A nanobody against Faecalibacterium alanine racemase

The target is alanine racemase from Faecalibacterium, possibly a single domain of it: MGSVLQVIGIMPLKKNVPHPRTADWKLKTCPECGRECWYQTNNAKLVLRVNPDMKFVCSECALKAGRN

The starting nanobody, numbered sequentially along the chain: DVQLVESGGGLVQPGGSLRLSCAASGRTSSTILTGWFRQAPGKEREFVVAIFWNGITLDAVSLEGRFTISRDNAKNTVYLQINSLRPEDTAVYYCASARFIFLFGLRDPDGFSYWGQGTLVTVSS

Modelled complex:
């Protein structure tokens, strides 16, 4: 079975959300495409405790992953 | 692919209680977060409560703790206990689960990939 837990966290693109909503947002780049994204550190900490292997990508790259 | 089937809706009196069930089948290991939304007539779908597979819960700020989520891992079933029911709780209740986690907002319905058909809860005397 090749379908292991591939749980993806979606980061909003900076071009779609120009300003952080709270102080815990940090600027990061999408590892798949290099675009600038916001990383919500409090939400990310919680979900990484649930799944430490989670990958974070932008919304556009997540759509590509969800198609297959 | 995950299928979600809700049950337990119905007509209840104000102040009553109701337990909804959400049975999951299929590739349930592909989801990390399962929870409940509701949609009253003419309103947008509203987050109620959700639970991660490890038991951590996310509650709606506005619901005053009247909604409690639990999970039975052996049955792949998530439950919603609704207490002190009010007429404004009348809505179709949807079970939903997430393949992707939407870091912008963990409670945002756009982050949930799989949805049940909904079960109607009507609160009236």
């Amino acid at each position: 079975m090749g379908s292991v837990l591939q749980v993806i966290g979606i980061m909003p693109l900076k071009k779609n959300v120009p300003h952080p909503r709270t102080a815990d947002w940090k600027l990061k780049t999408c590892p798949e495409c290099g675009r600038e994204c916001w990383y919500q550190t409090n939400n990310a900490k919680l979900v990484l405790r649930v799944n430490p292997d989670m990958k974070f990508v932008c919304s556009e790259c997540a759509l590509k992953a969800g198609r297959n | 692919d995950v299928q979600l089937v809700e049950s337990g809706g119905g007509l209840v009196q104000p102040g009553g209680s109701l337990r909804l069930s959400c049975a999951a089948s299929g590739r349930t290991s592909s989801t990390i977060l399962t929870g409940w939304f509701r949609q009253a007539p003419g309103k947008e779908r509203e987050f109620v409560v959700a639970i991660f597979w490890n038991g951590i819960t996310l509650d709606a700020v506005s619901l005053e703790g009247r909604f409690t989520i639990s999970r039975d891992n052996a049955k792949n079933t998530v439950y919603l206990q609704i207490n002190s029911l009010r007429p404004e709780d009348t809505a179709v209740y949807y079970c939903a689960s997430a393949r992707f986690i939407f870091l912008f907002g963990l409670r945002d319905p756009d982050g949930f990939s799989y949805w049940g058909q909904g079960t109607l809860v009507t609160v009236s005397s």

All structures and binding effects here are computer predictions, not measurements.

1. Tryptophan in place of the binder's Phe52, with methionine in place of Ile101, likely disfavors complex formation strongly. In CDR2, Trp52 keeps the target's Val50 but loses Leu46 and Val47. In CDR3, Met101 gives up Met54 and a backbone hydrogen bond to Ile8. Thinner contact from both loops may explain the drop, and the starting design remains the current lead.

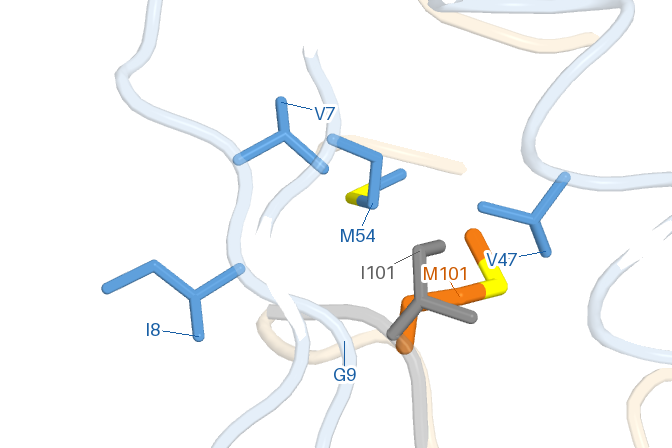
Methionine in place of Ile101 near target Ile8, Val47 and Met54, with the old side chain gray, the new one orange and target residues blue. These views use one predicted model apiece and draw its polar contacts as dashes; the text follows the consensus of the predictions, so the two can differ.

2. Tyrosine in place of Ile101 and valine in place of Leu103, versus the current lead: predicted to bind far more weakly. The variant cannot be placed reliably on the target. Both original residues hydrogen-bond through their backbones to the target's Ile10, and Leu103 nestles among Tyr39, Asn43, Ala44 and Phe56, so either substitution could disturb a central anchor.

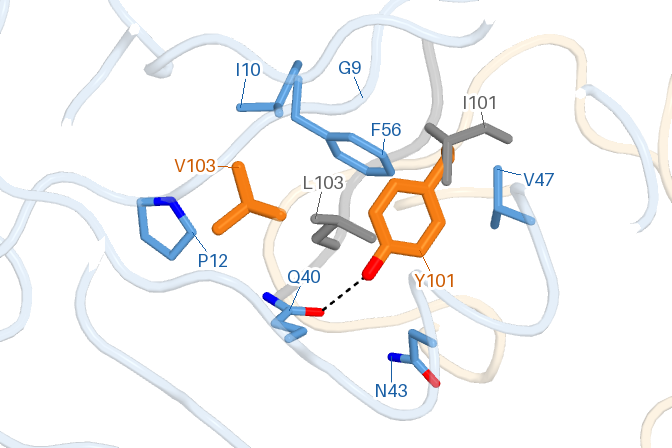
Tyrosine in place of Ile101 and valine in place of Leu103, with target Ile10, Asn43, Val47 and Phe56.

3. With asparagine in place of Ser30, glutamine in place of Phe102 and tyrosine in place of Leu103, predicted binding is severely impaired. No dependable bound structure emerges. Ser30 had no steady contact, so suspicion falls on CDR3: glutamine puts a polar group where Phe102 met the target's Ile10, and tyrosine may overfill the leucine's site.

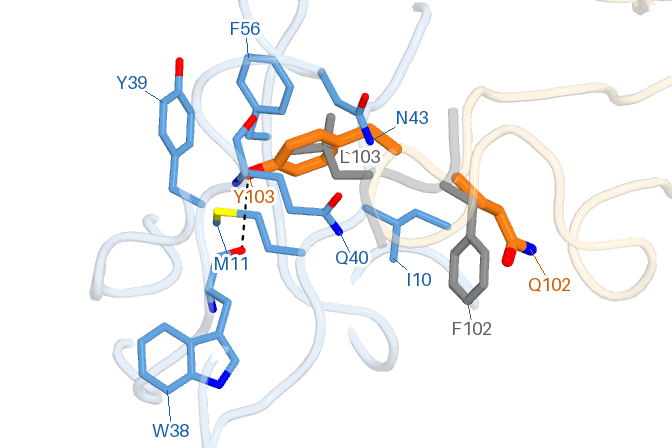
Glutamine in place of Phe102 and tyrosine in place of Leu103, with target Ile10, Tyr39 and Phe56.

4. The predicted effect of leucine in place of Arg99 and tryptophan in place of Phe100 is about neutral. Arg99 only grazed the target's Gly66, and Trp100 keeps Ile8 and Ile10 while trading Gly66 for Ala62. The larger ring appears tolerated, but the current lead stays.

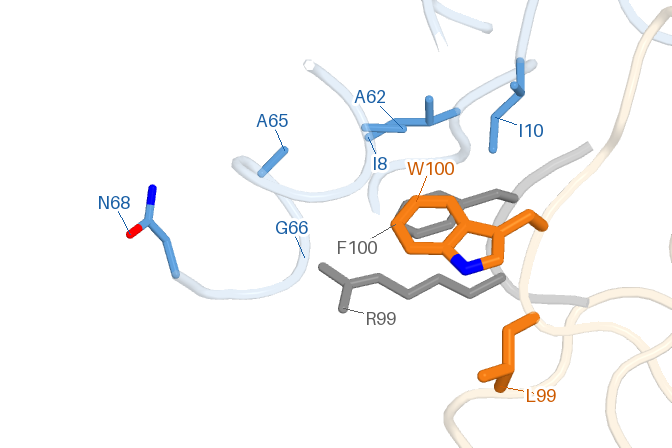
Leucine in place of Arg99 and tryptophan in place of Phe100, with target Ile8, Ile10, Ala62 and Gly66.

5. For the binder carrying histidine in place of Asn54 and asparagine in place of Ile101, modelled association is heavily disfavored. Its position on the target is uncertain. Asn54 lay against the target's Val50, and Ile101 against Val47 and Met54. Burying an amide beside those nonpolar residues is plausibly costly, though histidine may share the blame.

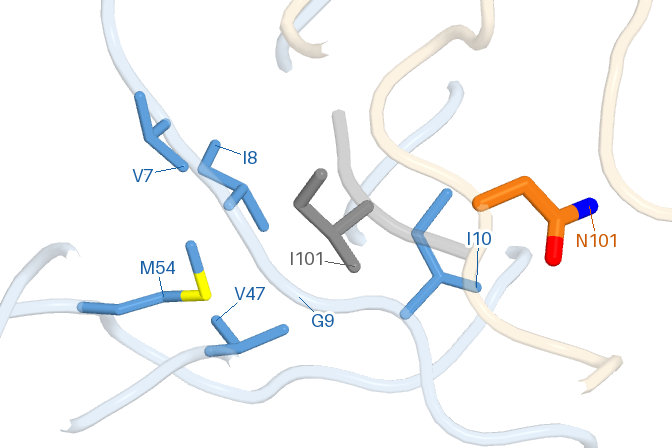
Asparagine in place of Ile101, with target Ile8, Ile10, Val47 and Met54.

6. Tyrosine in place of Phe52, with alanine in place of Asn54, likely disfavors complex formation. Like tryptophan earlier, Tyr52 loses the target's Leu46 and Val47, while Ala54 hardly reaches Val50. This hydrophobic helix face may suit a plain phenyl ring better than one bearing a hydroxyl.

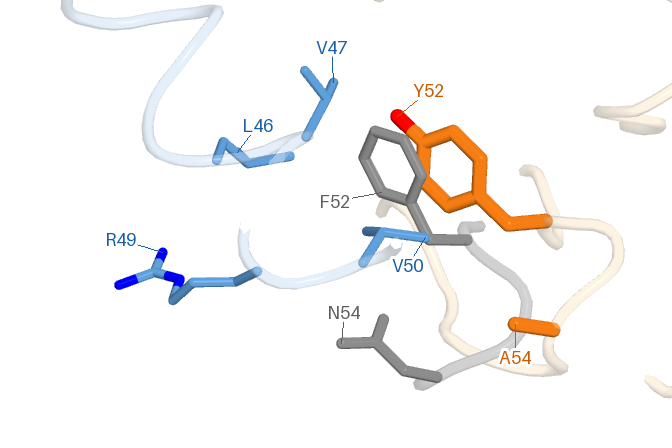
Tyrosine in place of Phe52 and alanine in place of Asn54, with target Leu46, Val47 and Val50.

7. Leucine in place of Phe102 and threonine in place of Phe104, versus the current lead: stronger predicted binding. Leu102 keeps the target's Ile10 and adds Pro12. Thr104 retains Pro12 and Trp25 but loses Val17, Arg21 and a backbone hydrogen bond to Gln40. These contacts do not explain the gain, though smaller side chains may let the loop settle more comfortably. Both substitutions carry forward.

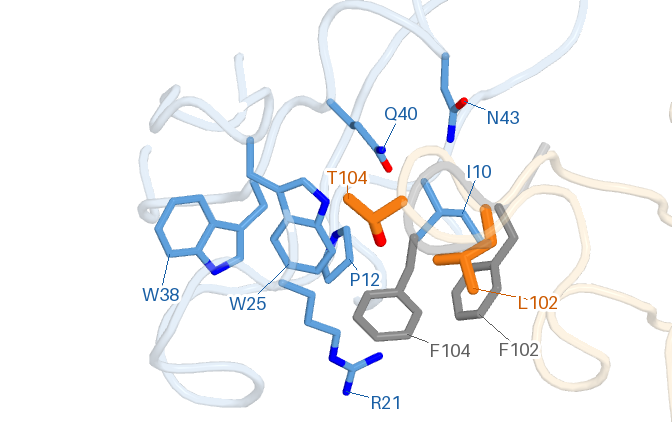
Leucine in place of Phe102 and threonine in place of Phe104, with target Ile10, Pro12, Arg21 and Trp25.

8. With aspartate in place of Phe52 and phenylalanine in place of Leu103, predicted binding is badly impaired. The complex has no trustworthy arrangement. Aspartate brings a charge to where the ring met the target's Val47 and Val50, and phenylalanine may be too bulky for the site beside Phe56.

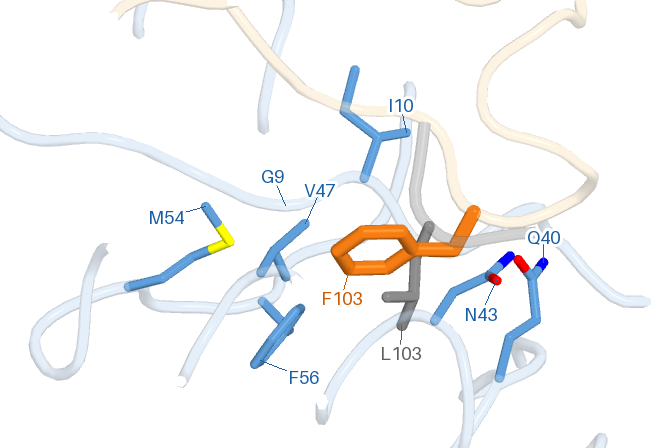
Phenylalanine in place of Leu103, with target Ile10, Asn43 and Phe56.

9. The computed effect of leucine in place of Asn54 and serine in place of Arg99 is a large reduction in binding. Leu54 still touches the target's Val50, but Ser99 loses the hydrogen bond arginine makes to the Gly66 backbone in the current lead. Since variant 4 tolerated losing this arginine, the contacts explain the drop poorly.

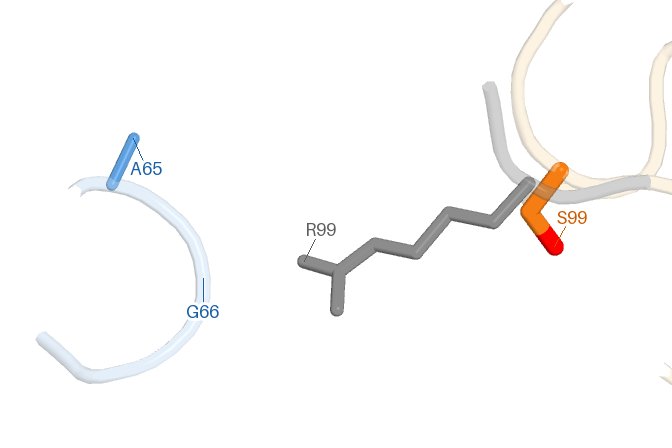
Serine in place of Arg99, with target Ala65 and Gly66.

10. For the binder carrying valine in place of Ile32 and phenylalanine in place of Trp53, predicted association is favored over the current lead. Val32, in CDR1, keeps the target's Val7 and releases Val50, while Phe53 shifts from Val50 to Val7 and Asn51. The binder's Asn54 gains a hydrogen bond to the Val50 backbone, and Leu106 reaches Leu46. Trimming bulk may allow a better fit along the helix, and the pair joins the current lead.

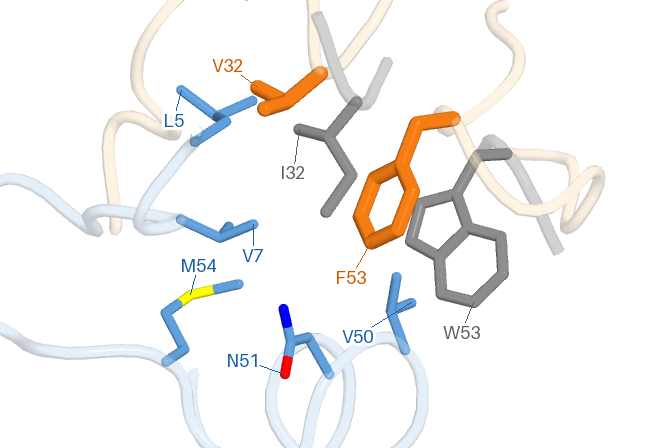
Valine in place of Ile32 and phenylalanine in place of Trp53, with target Val7, Val50 and Asn51.

11. Phenylalanine in place of Leu102, with tyrosine in place of Leu106, likely disfavors complex formation sharply. The prediction finds no reliable binding mode. Leu102 covered the target's Ile10 and Pro12, and Leu106 lay along Asn43, Leu46 and Val47. Rigid rings may fit these surfaces less well.

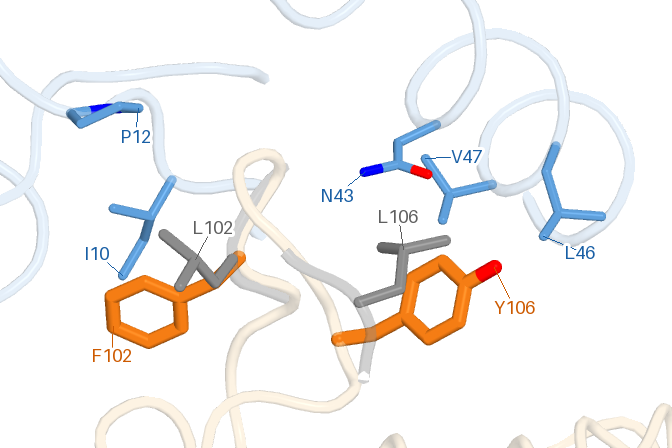
Phenylalanine in place of Leu102 and tyrosine in place of Leu106, with target Ile10, Pro12, Asn43 and Val47.

12. Tyrosine in place of Leu33, tryptophan in place of Phe53 and threonine in place of Asp108, versus the current lead: roughly equivalent predicted binding. Positions 33 and 108 make no steady contact before or after. Trp53 adds the target's Val50 and Met54, but the binder's Arg99 loses Gly66 and Phe100 loses Ile8. Gains and losses may cancel, and nothing carries forward.

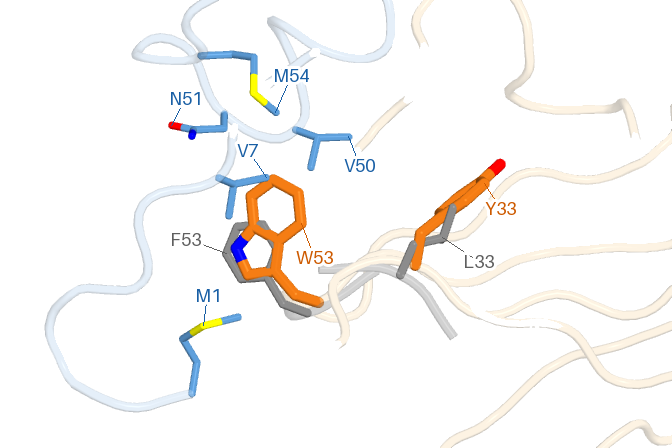
Tyrosine in place of Leu33 and tryptophan in place of Phe53, with target Val7, Val50, Asn51 and Met54.

13. With glutamate in place of Ser30, tyrosine in place of Ile56 and tyrosine in place of Leu106, modelled binding is greatly impaired. Glu30 only brushes the target, and Tyr56 adds Leu46. Tyr106, however, loses Val47, and the binder's Leu103 no longer rests against Asn43. Tyr106 also appeared in variant 11, making it a suspect, though it is never tested alone.

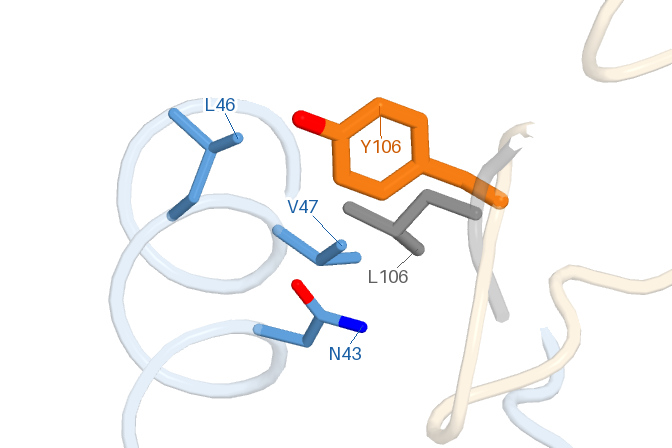
Tyrosine in place of Leu106, with target Asn43, Leu46 and Val47.

14. The predicted effect of leucine in place of Ile56, with isoleucine in place of both Leu102 and Leu103, is a reduction in binding. Leu56 adds the target's Arg49, and Ile103 keeps the leucine's contacts and adds Met11, but Ile102 loses Ile10. Branching next to the backbone may suit this stretch of loop poorly, even with size unchanged.

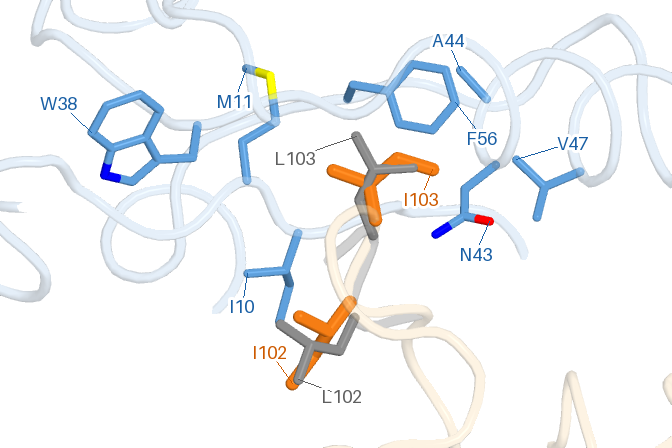
Isoleucine in place of Leu102 and Leu103, with target Ile10, Met11, Asn43 and Phe56.

15. For the binder carrying phenylalanine in place of Ser29, lysine in place of Phe100 and phenylalanine in place of Leu102, computed association is strongly disfavored. Position 29 stays peripheral. Lys100 hydrogen-bonds to the backbone of the target's Ala62 but loses Ile8, and Phe102 loses Pro12. A charge beside the nonpolar Ile10 may be costly, as may the restored ring.

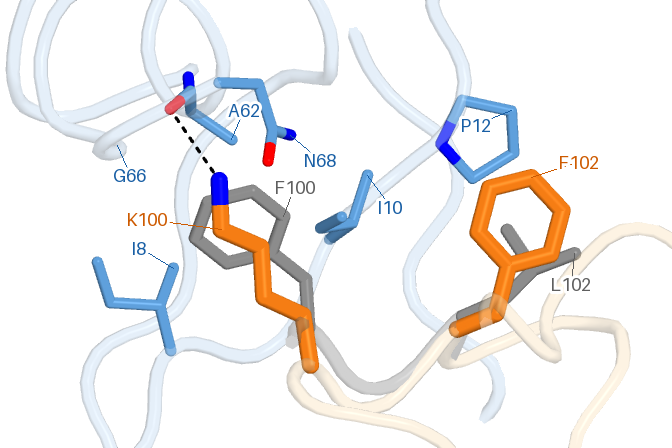
Lysine in place of Phe100 and phenylalanine in place of Leu102, with target Ile8, Ile10, Pro12 and Ala62.

16. Asparagine in place of Leu58, valine in place of Phe100 and glutamate in place of Asp110 together likely favor complex formation. Asn58 sits more firmly against the target's Leu46, while Val100 keeps Ile10 and releases Ile8 and Ala62. Glu110 forms a salt bridge with Arg21, where aspartate made no steady contact. Its longer reach is a plausible source of the gain, although no substitution is isolated. All three enter the current lead.

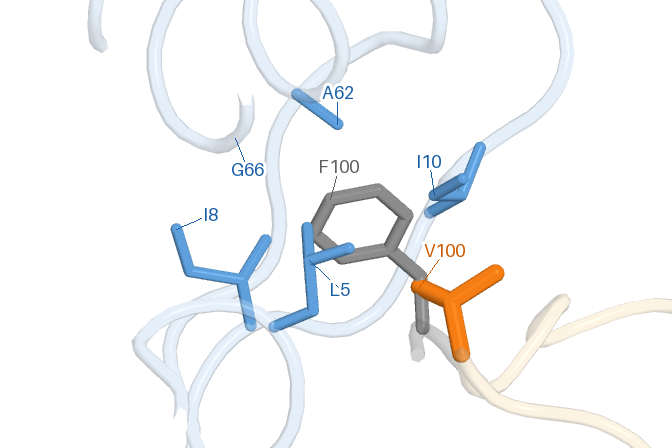
Valine in place of Phe100, with target Ile8, Ile10 and Ala62.

17. Leucine in place of Val32, valine in place of Leu103 and isoleucine in place of Leu106, versus the current lead: much weaker predicted binding. Leu32 loses the target's Gln6. Val103 keeps its backbone hydrogen bonds and adds Met11 but no longer rests against Asn43, and Ile106 loses Val47. Leucine's shape may be what lets both CDR3 positions meet the helix.

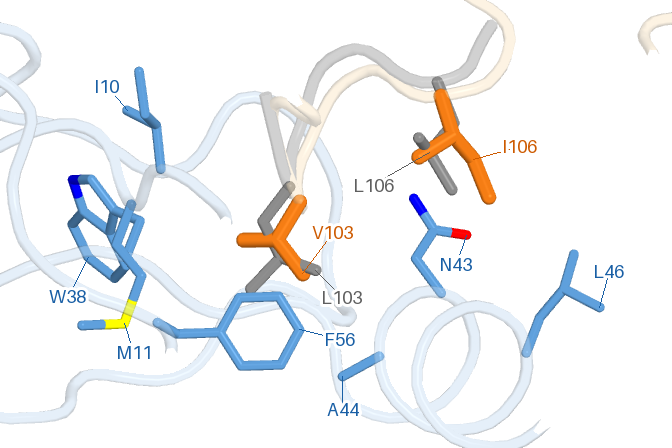
Valine in place of Leu103 and isoleucine in place of Leu106, with target Ile10, Met11, Asn43 and Phe56.

18. With phenylalanine in place of Val32, leucine in place of Phe53 and serine in place of Asn58, predicted binding is impaired. Phe32 spreads over the target's Val47, Val50, Asn51 and Met54, but Leu53 and Ser58 lose steady contact, and the binder's Asn54 loses its hydrogen bond to Val50. The new ring may displace CDR2, and the current lead stands.

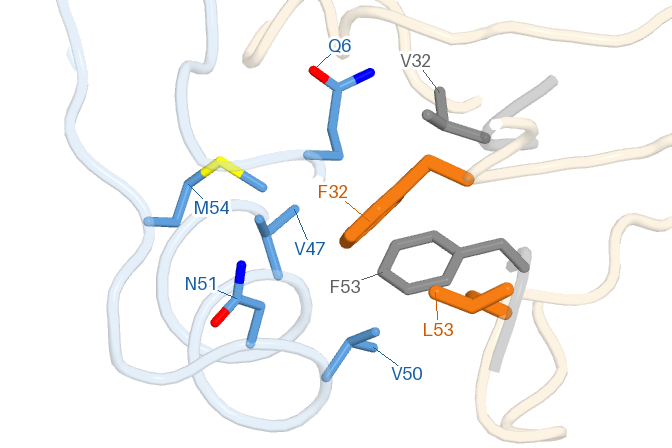
Phenylalanine in place of Val32 and leucine in place of Phe53, with target Gln6, Val47, Val50 and Met54.

The best design is variant 16, which also carries the substitutions of variants 7 and 10. It is predicted to bind far better than the start, with a confidently modelled interface: DVQLVESGGGLVQPGGSLRLSCAASGRTSSTVLTGWFRQAPGKEREFVVAIFFNGITNDAVSLEGRFTISRDNAKNTVYLQINSLRPEDTAVYYCASARVILLTGLRDPEGFSYWGQGTLVTVSS

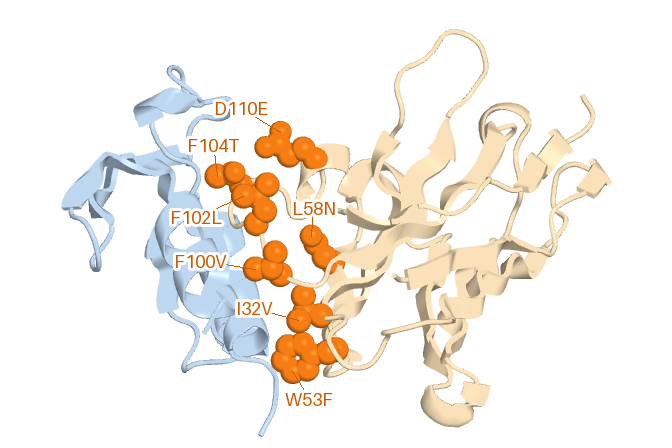
The final complex, with the target pale blue, the binder pale orange and side chains that differ from the start as orange spheres.

The predictions favor a CDR3 whose Ile101 and Leu103 pair their backbones with the target's strand at Ile10, with Leu103 seated among Tyr39, Asn43, Ala44 and Phe56. Around this anchor they favor modest, uncharged side chains: Val100 and Leu102 on Ile10, Thr104 on Pro12 and Trp25, and Leu106 on Asn43 and Val47. An acidic residue at binder position 110 long enough to reach the target's Arg21 also appears useful.

On the target's helix at Leu46 to Val50, the predictions favor the binder's Phe52, an aromatic ring at 53 and the hydrogen-bonding Asn54, supported by Ile56, Asn58 and a small Val32 nearby. They argue against charges at 52 or 100, rings at 102 or 106, and replacing Phe52, Ile101 or Leu103. Because substitutions always came in groups, these preferences are inferences, but they suggest that this target rewards fit over added bulk.